User: The target is an SprT-like domain-containing protein from an Acidobacteriota bacterium: MPKCSPRKTDIPQEHAEALRIHLEYCLRLWQLDELAPKIEMRLSNRMTRSIGSANLAKNRITLAAWLFDQPQAIIDEVLCHEAAHLAVHHLHGVGLRPHGREWQALMRRAGVAPRVRITLPNPPPMPRPRRRRRRSGFARAAAALIRW

The starting design is an 80-residue minibinder: MSDMEPILARYEDGDRSYSVVLLKKGDKIKVAIFEYYGKGYKASLIKVEVGEAESLEEAIRMIREKFPEEQADELVKQIQ

A model of the two together, with the target as the first chain:
Amino acid sequence: MPKCSPRKTDIPQEHAEALRIHLEYCLRLWQLDELAPKIEMRLSNRMTRSIGSANLAKNRITLAAWLFDQPQAIIDEVLCHEAAHLAVHHLHGVGLRPHGREWQALMRRAGVAPRVRITLPNPPPMPRPRRRRRRSGFARAAAALIRW
Amino acid sequence: MSDMEPILARYEDGDRSYSVVLLKKGDKIKVAIFEYYGKGYKASLIKVEVGEAESLEEAIRMIREKFPEEQADELVKQIQ
Repeated sequence: MPKCSPRKTDIPQEHAEALRIHLEYCLRLWQLDELAPKIEMRLSNRMTRSIGSANLAKNRITLAAWLFDQPQAIIDEVLCHEAAHLAVHHLHGVGLRPHGREWQALMRRAGVAPRVRITLPNPPPMPRPRRRRRRSGFARAAAALIRW
Repeated sequence: MSDMEPILARYEDGDRSYSVVLLKKGDKIKVAIFEYYGKGYKASLIKVEVGEAESLEEAIRMIREKFPEEQADELVKQIQ
């Protein structure tokens, strides 16, 4: 059995390139090419309750390290989701609902259904230990349902 | 017509699938070729190759050099 050792630092080069290309693809569809060099992407080994996040003030996208255990379509969708938040902020400033009409329009332009919940084909690889606190008693992780 | 819209072409063959992305960058075109294991929603990235072309014609030539004739024809059909 392979030991699941978190990779602290490095997205494999292929994923790093694929992320940048997909980001640029989305931004071109949104006619926001100038935003591409301003967006920082980071990996977090400590992100356990979220699959991704966007820091609007810093134009920063943070992705959970375990996201890269998912199929590429999931990775692309999460990147698009977070990039759309930065794009809405760039275009409209603050004060809009995070998943409101503006965000939804960008997602549809990118060909992504504007959903706020995603079912992961591969569950996160290292669930934290449990003390049998599940009230249903038997809900073991199968596919994970993630909400943004 | 000020900027070429990004182009995405796809081809699936057995347990592999491929995507080609063309993005105009100034006077040049970024050409990214993705290879995946599996198809559709479950496909997993195997590799990506990124190159640069001076024109759409050169980008097409890069695709024809990369893929067998039938696959290249299908991808080029989607691009043109």

Where do they meet?

Reply: The binder's strands lie against a helical stretch of the target that includes Ala18, Ile21, Glu24, Tyr25 and Arg28. Its N-terminal loop sits by the target's Arg28 and Leu29, while another loop reaches the target's Gln72. Every structure here, and every gain, loss or lack of change, is a computational estimate rather than a measurement.

User: The first trial makes two swaps in the binder, Pro6Gln and Leu23His. What happens?

Reply: The modelled interaction gets much weaker. Pro6, in the N-terminal loop, rests against the target's Tyr25, Arg28 and Leu29, and Leu23, on the second strand, against its Glu24 and Tyr25. The variant has no reliable placement. More polar side chains probably suit this patch poorly, though the two effects cannot be separated.

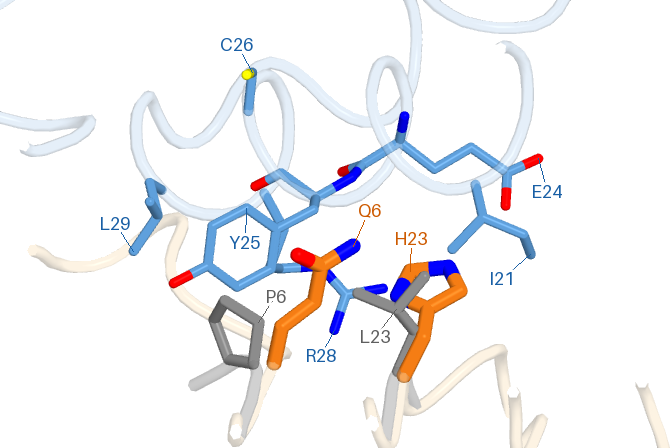
Pro6Gln and Leu23His overlaid on the earlier pose near the target's Glu24, Tyr25, Arg28 and Leu29, with old side chains gray, new ones orange and target residues blue. Each close-up shows one of several predicted models, with close polar atoms joined by dashes; the text goes by what most predictions agree on, which may be fewer bonds.

User: What about Lys25Glu?

Reply: The predicted effect is strongly negative. Lys25, on the second strand, forms a salt bridge with the target's Glu24, though it also lies near the positive Arg28. With glutamate, the binding arrangement becomes uncertain, plausibly because attraction to Glu24 turns into repulsion.

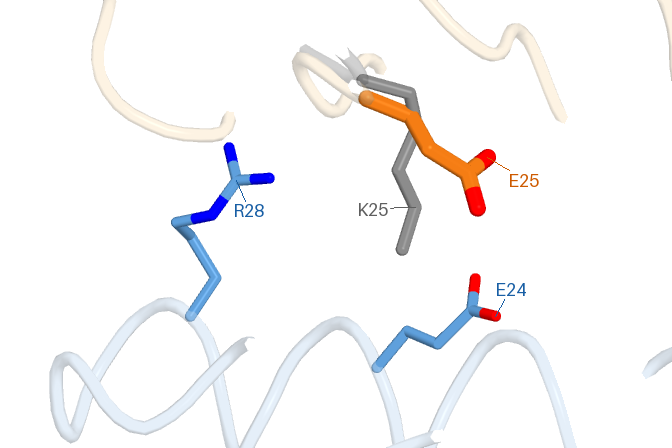
Lys25Glu overlaid on the earlier pose beside the target's Glu24 and Arg28.

User: And Ile46Ala?

Reply: The modelled interaction gets stronger, making this the running best. Ile46, on the fourth strand, only grazes the target's Glu14, and alanine makes no lasting contact. The binder's Val48 also loses its packing against the target's Glu17, so the contacts do not explain the gain.

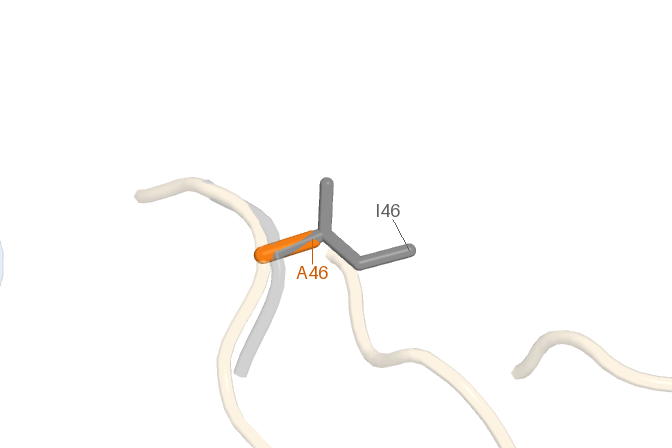
Ile46Ala, with no target residue near enough to draw.

User: With Ala46 in place, what does Leu8Val do?

Reply: Its predicted effect is positive, and Val8 joins the running best. On the first strand, Leu8 only brushes the target's Tyr25 in the preceding design, whereas valine packs against it. The shorter, branched side chain favors strands and may fit the ring more snugly.

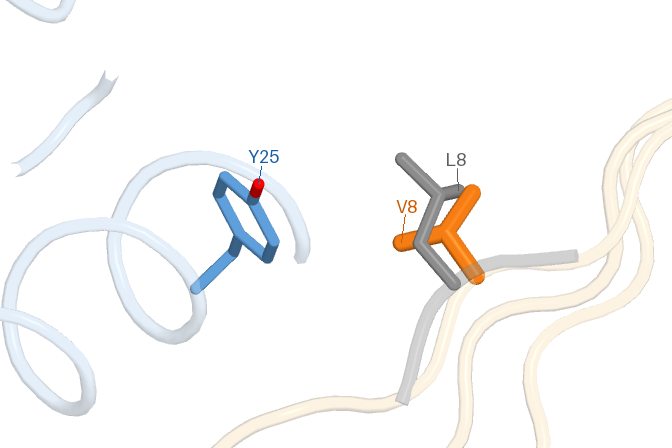
Leu8Val beside the target's Tyr25.

User: Next is Lys47Pro.

Reply: This makes the modelled interaction far weaker. Lys47 hardly reaches the target's Glu14, yet the variant cannot be placed with confidence. Proline lacks a backbone NH and may disrupt the fourth strand.

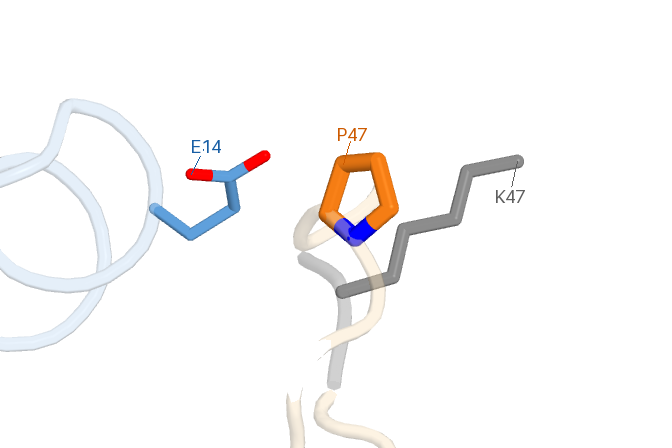
Lys47Pro overlaid on the earlier pose near the target's Glu14.

User: How does Val48Asn fare?

Reply: The predicted effect is negative. In the running best, Val48 on the fourth strand lies against the target's Glu14. Asparagine instead hydrogen-bonds to its Glu17, and the binder's Tyr41 gains packing on the target's Ala73. These additions apparently fail to repay the loss of a nonpolar, strand-favoring residue.

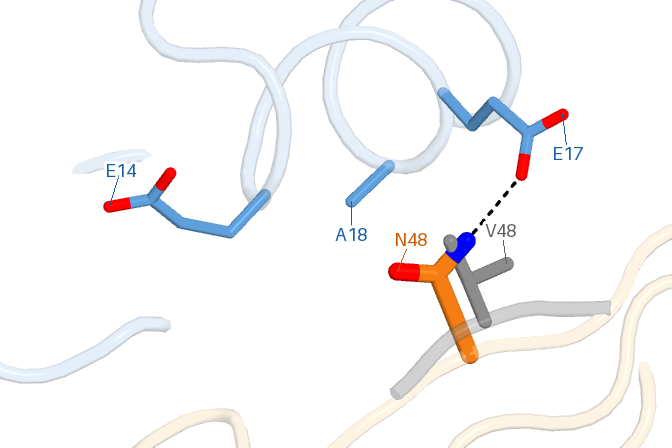
Val48Asn beside the target's Glu14, Glu17 and Ala18.

User: What comes of Asp3Pro?

Reply: A much weaker modelled interaction. Asp3, in the N-terminal loop, has no persistent target contact in the running best, but with proline no dependable pose emerges. The contacts offer no explanation; restricting the loop's shape is one possibility.

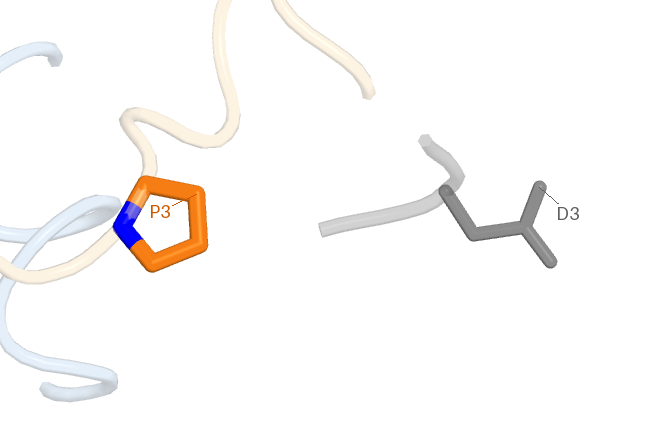
Asp3Pro overlaid on the earlier pose, with no target residue within drawing range.

User: And Tyr36Leu together with Val48His?

Reply: The pair has a large negative predicted effect. Tyr36, on the third strand, packs against the target's Gln72, and Val48 against its Glu14. The variant's position is uncertain, and this trial alone cannot assign the loss to either swap.

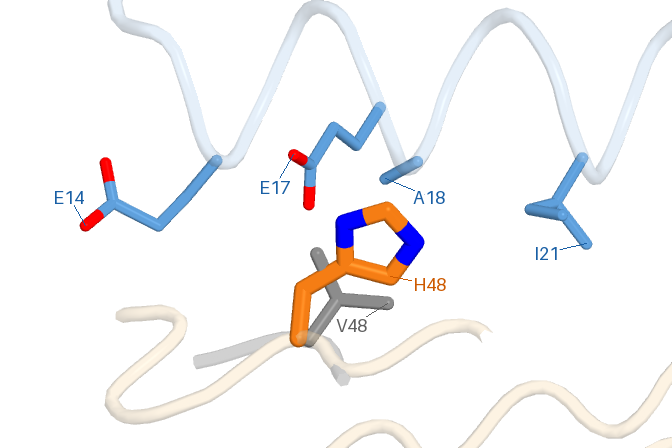
Val48His overlaid on the earlier pose near the target's Glu14, Glu17, Ala18 and Ile21.

User: What about Tyr36Gln?

Reply: The modelled interaction weakens sharply. Glutamine can form hydrogen bonds but lacks the broad ring that Tyr36 lays against the target's Gln72, which may be why no clear pose results.

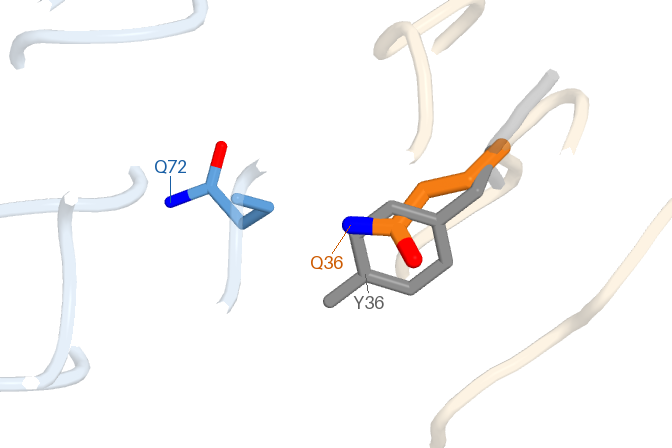
Tyr36Gln overlaid on the earlier pose beside the target's Gln72.

User: And Tyr36Val?

Reply: The predicted effect is heavily negative here too, with no trustworthy placement. Valine suits a strand, but probably offers too little reach and surface to replace the ring against the target's Gln72.

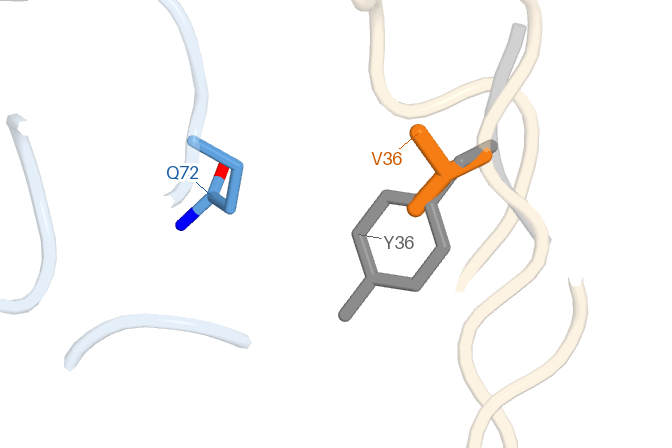
Tyr36Val overlaid on the earlier pose beside the target's Gln72.

User: What does Pro6Arg do?

Reply: It leaves the modelled interaction far weaker. Proline's fit against the target's Tyr25, Arg28 and Leu29 gives way to an unresolved arrangement. Arginine could repel Arg28, but losing the compact, rigid ring is an explanation that would also fit the earlier pair containing Pro6Gln.

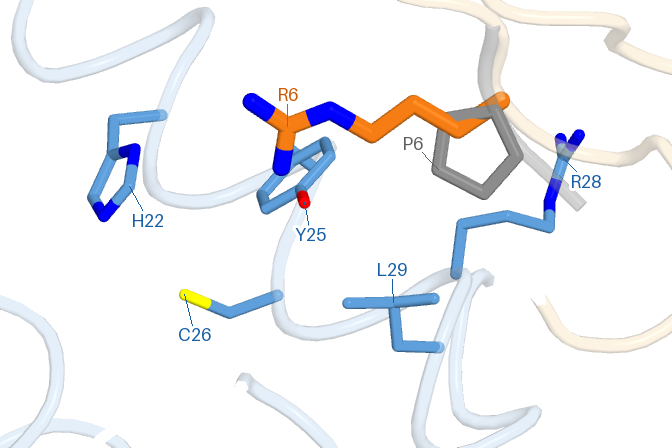
Pro6Arg overlaid on the earlier pose near the target's Tyr25, Arg28 and Leu29.

User: How about Tyr36Leu by itself?

Reply: The modelled interaction again gets much weaker, and the pose is unreliable. Nonpolar bulk seems a poor substitute for tyrosine against the target's Gln72. This swap could account for the earlier loss with Val48His, leaving histidine's own effect unknown.

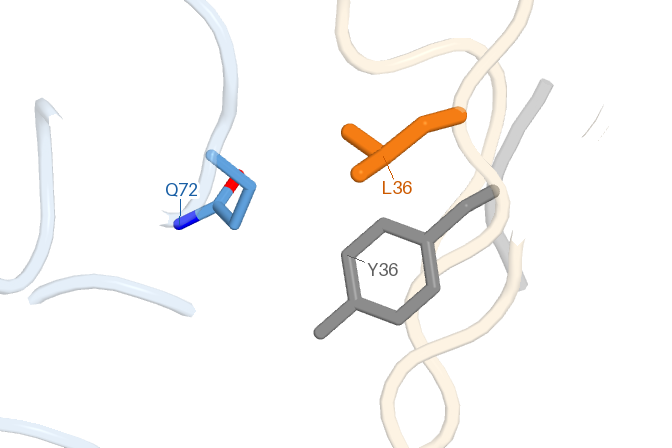
Tyr36Leu beside the target's Gln72.

User: Now Tyr41Phe with Leu45Ile?

Reply: Their predicted effect is strongly negative. Tyr41, in a loop, skims the target's Pro71, Ala73 and Pro121, while Leu45, on the fourth strand, rests on its His15. Both swaps are conservative, yet the variant has no convincing pose. The missing hydroxyl, the altered branching or both could be responsible.

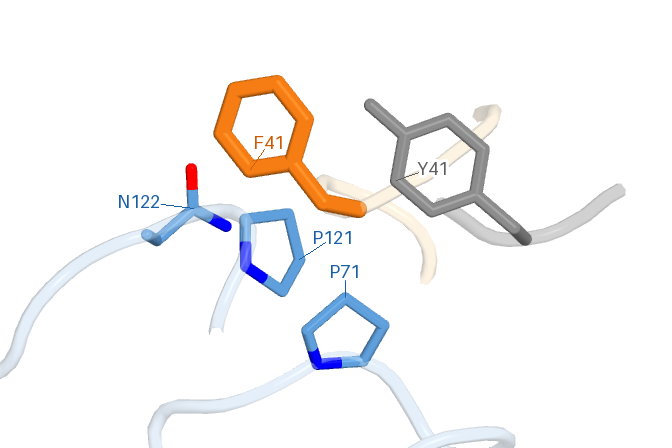
Tyr41Phe overlaid on the earlier pose near the target's Pro71, Pro121 and Asn122.

User: What happens with Lys24Pro and Tyr41Asp?

Reply: The modelled interaction gets stronger, and both enter the running best. On the second strand, Lys24 makes a backbone hydrogen bond to the target's Arg28; proline packs against that residue instead. Asp41 still brushes the target's Pro71 and Ala73, but no longer Pro121. The new packing may help, though neither swap is tested alone.

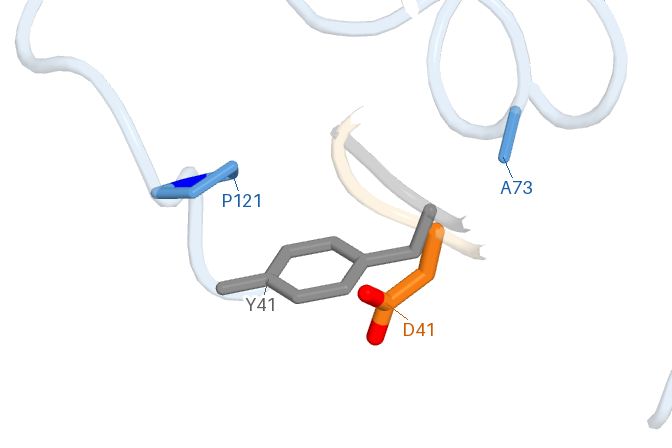
Tyr41Asp near the target's Ala73 and Pro121.

User: From there, what about Asp3Glu with Lys30Ser?

Reply: The predicted effect is markedly negative, with the binder's placement in doubt. Asp3 only grazes the target's Arg28, but Lys30, on the third strand, packs on its Ile21 and forms a salt bridge with its Glu24. Serine is too short and uncharged to do the same, making it the likelier cause, although the pair cannot establish that.

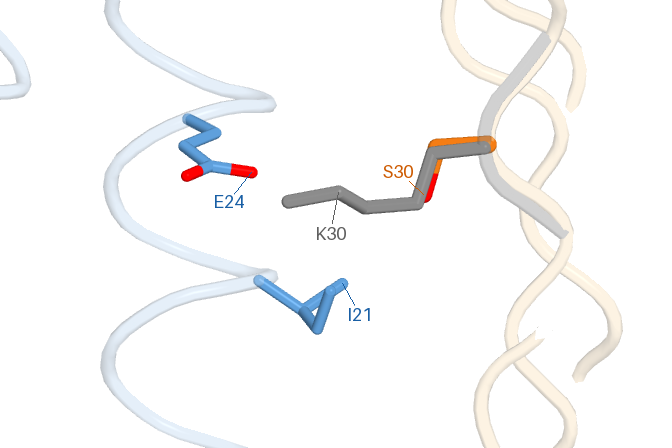
Lys30Ser overlaid on the earlier pose beside the target's Ile21 and Glu24.

User: And Lys30His alone?

Reply: The modelled interaction becomes far weaker and loses its well-defined pose. Histidine is shorter and mostly neutral. As with serine, this suggests the position needs both lysine's carbon chain against the target's Ile21 and its charge near Glu24.

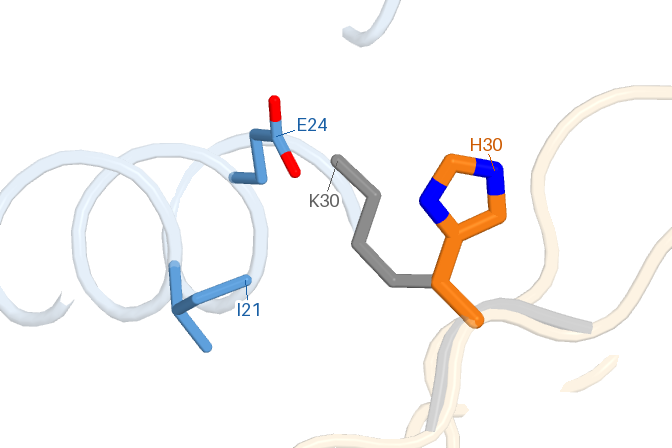
Lys30His overlaid on the earlier pose beside the target's Ile21 and Glu24.

User: How do Tyr36Lys and Ala43Leu fare together?

Reply: They have a large negative predicted effect, and the binder shifts. Lys36 hydrogen-bonds to the backbone of the target's Phe68 and packs on its Gln70, Pro71 and Gln72. However, the loop residue Ala43's backbone hydrogen bond with Gln72 disappears, and Leu43 merely skims the target's Asp69 and Asn122.

Elsewhere, the binder's Met4 and Pro24 lose their hold on the target's Arg28, Leu23 moves from its Tyr25 to Arg28, and Val21 picks up Tyr25. The new contacts apparently cannot compensate for the displaced ones.

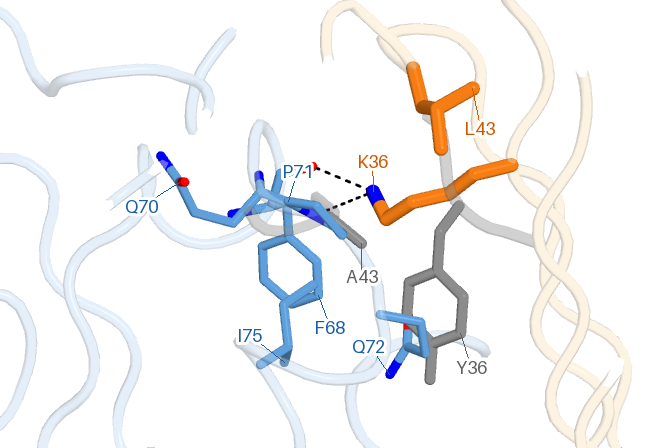
Tyr36Lys and Ala43Leu near the target's Phe68, Gln70, Pro71 and Gln72, with the old binder overlaid on the new pose.

User: What about Ser2Ala with Tyr36Lys?

Reply: The modelled interaction is much weaker. Ser2, in the N-terminal loop, makes a backbone hydrogen bond to the target's Arg28 that alanine does not keep, and Lys36 scarcely reaches its Gln72. The binder's Leu23 again trades Tyr25 for Arg28, Lys30 comes off the target's Ile21, and Val48 gains packing on its Ala18. Losing tyrosine fits the other results at position 36, but Ser2Ala may contribute.

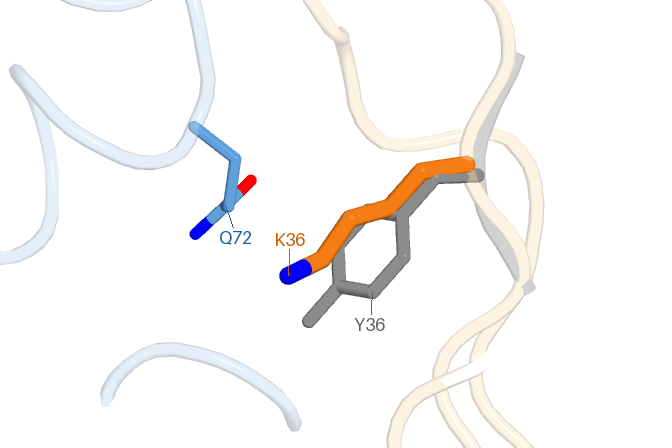
Tyr36Lys beside the target's Gln72.

User: And Lys47Tyr?

Reply: The predicted effect is about neutral, so the running best stands. Neither residue keeps a contact with the target. Tolerance of tyrosine supports the idea that proline's problem here lies in the backbone.

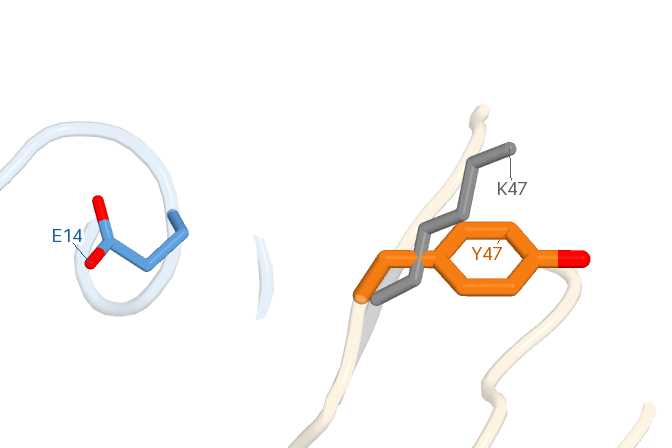
Lys47Tyr near the target's Glu14.

User: Which design is best overall?

Reply: The one carrying Leu8Val, Lys24Pro, Tyr41Asp and Ile46Ala. Its modelled interaction is much stronger than the starting design's, and its interface is confidently predicted. Its sequence is: MSDMEPIVARYEDGDRSYSVVLLPKGDKIKVAIFEYYGKGDKASLAKVEVGEAESLEEAIRMIREKFPEEQADELVKQIQ

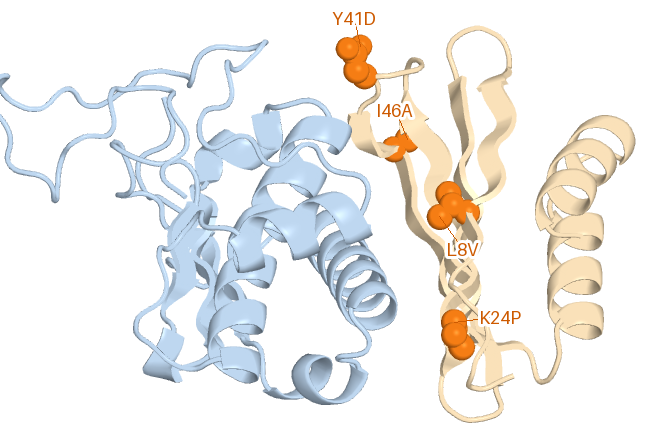
The whole final complex, with the target pale blue, the binder pale orange and side chains that differ from the start as orange spheres.

User: What does this target want from a binder?

Reply: The predictions favor compact nonpolar side chains around the target's Tyr25, Arg28 and Leu29, supplied by the binder's Pro6, Val8, Leu23 and Pro24. The binder's Ser2 and Met4 add backbone hydrogen bonds to Arg28, and Glu5 pairs with the target's Arg109.

The target's Ile21 is covered by the binder's Ala32, Phe34, Val50 and Lys30, whose long, positive side chain also reaches the target's Glu24. Further along, the binder's Leu45 and Val48 provide nonpolar packing on the target's His15 and Glu17. At the target's Gln72, the predictions favor tyrosine at binder position 36 and a preserved backbone hydrogen bond from Ala43. Several of these contacts are never tested individually.

They disfavor replacing Pro6, Lys30 or Tyr36 with the alternatives tried, putting an acid at position 25 beside the target's Glu24, trading Val48 for asparagine, and placing proline at position 3 or 47.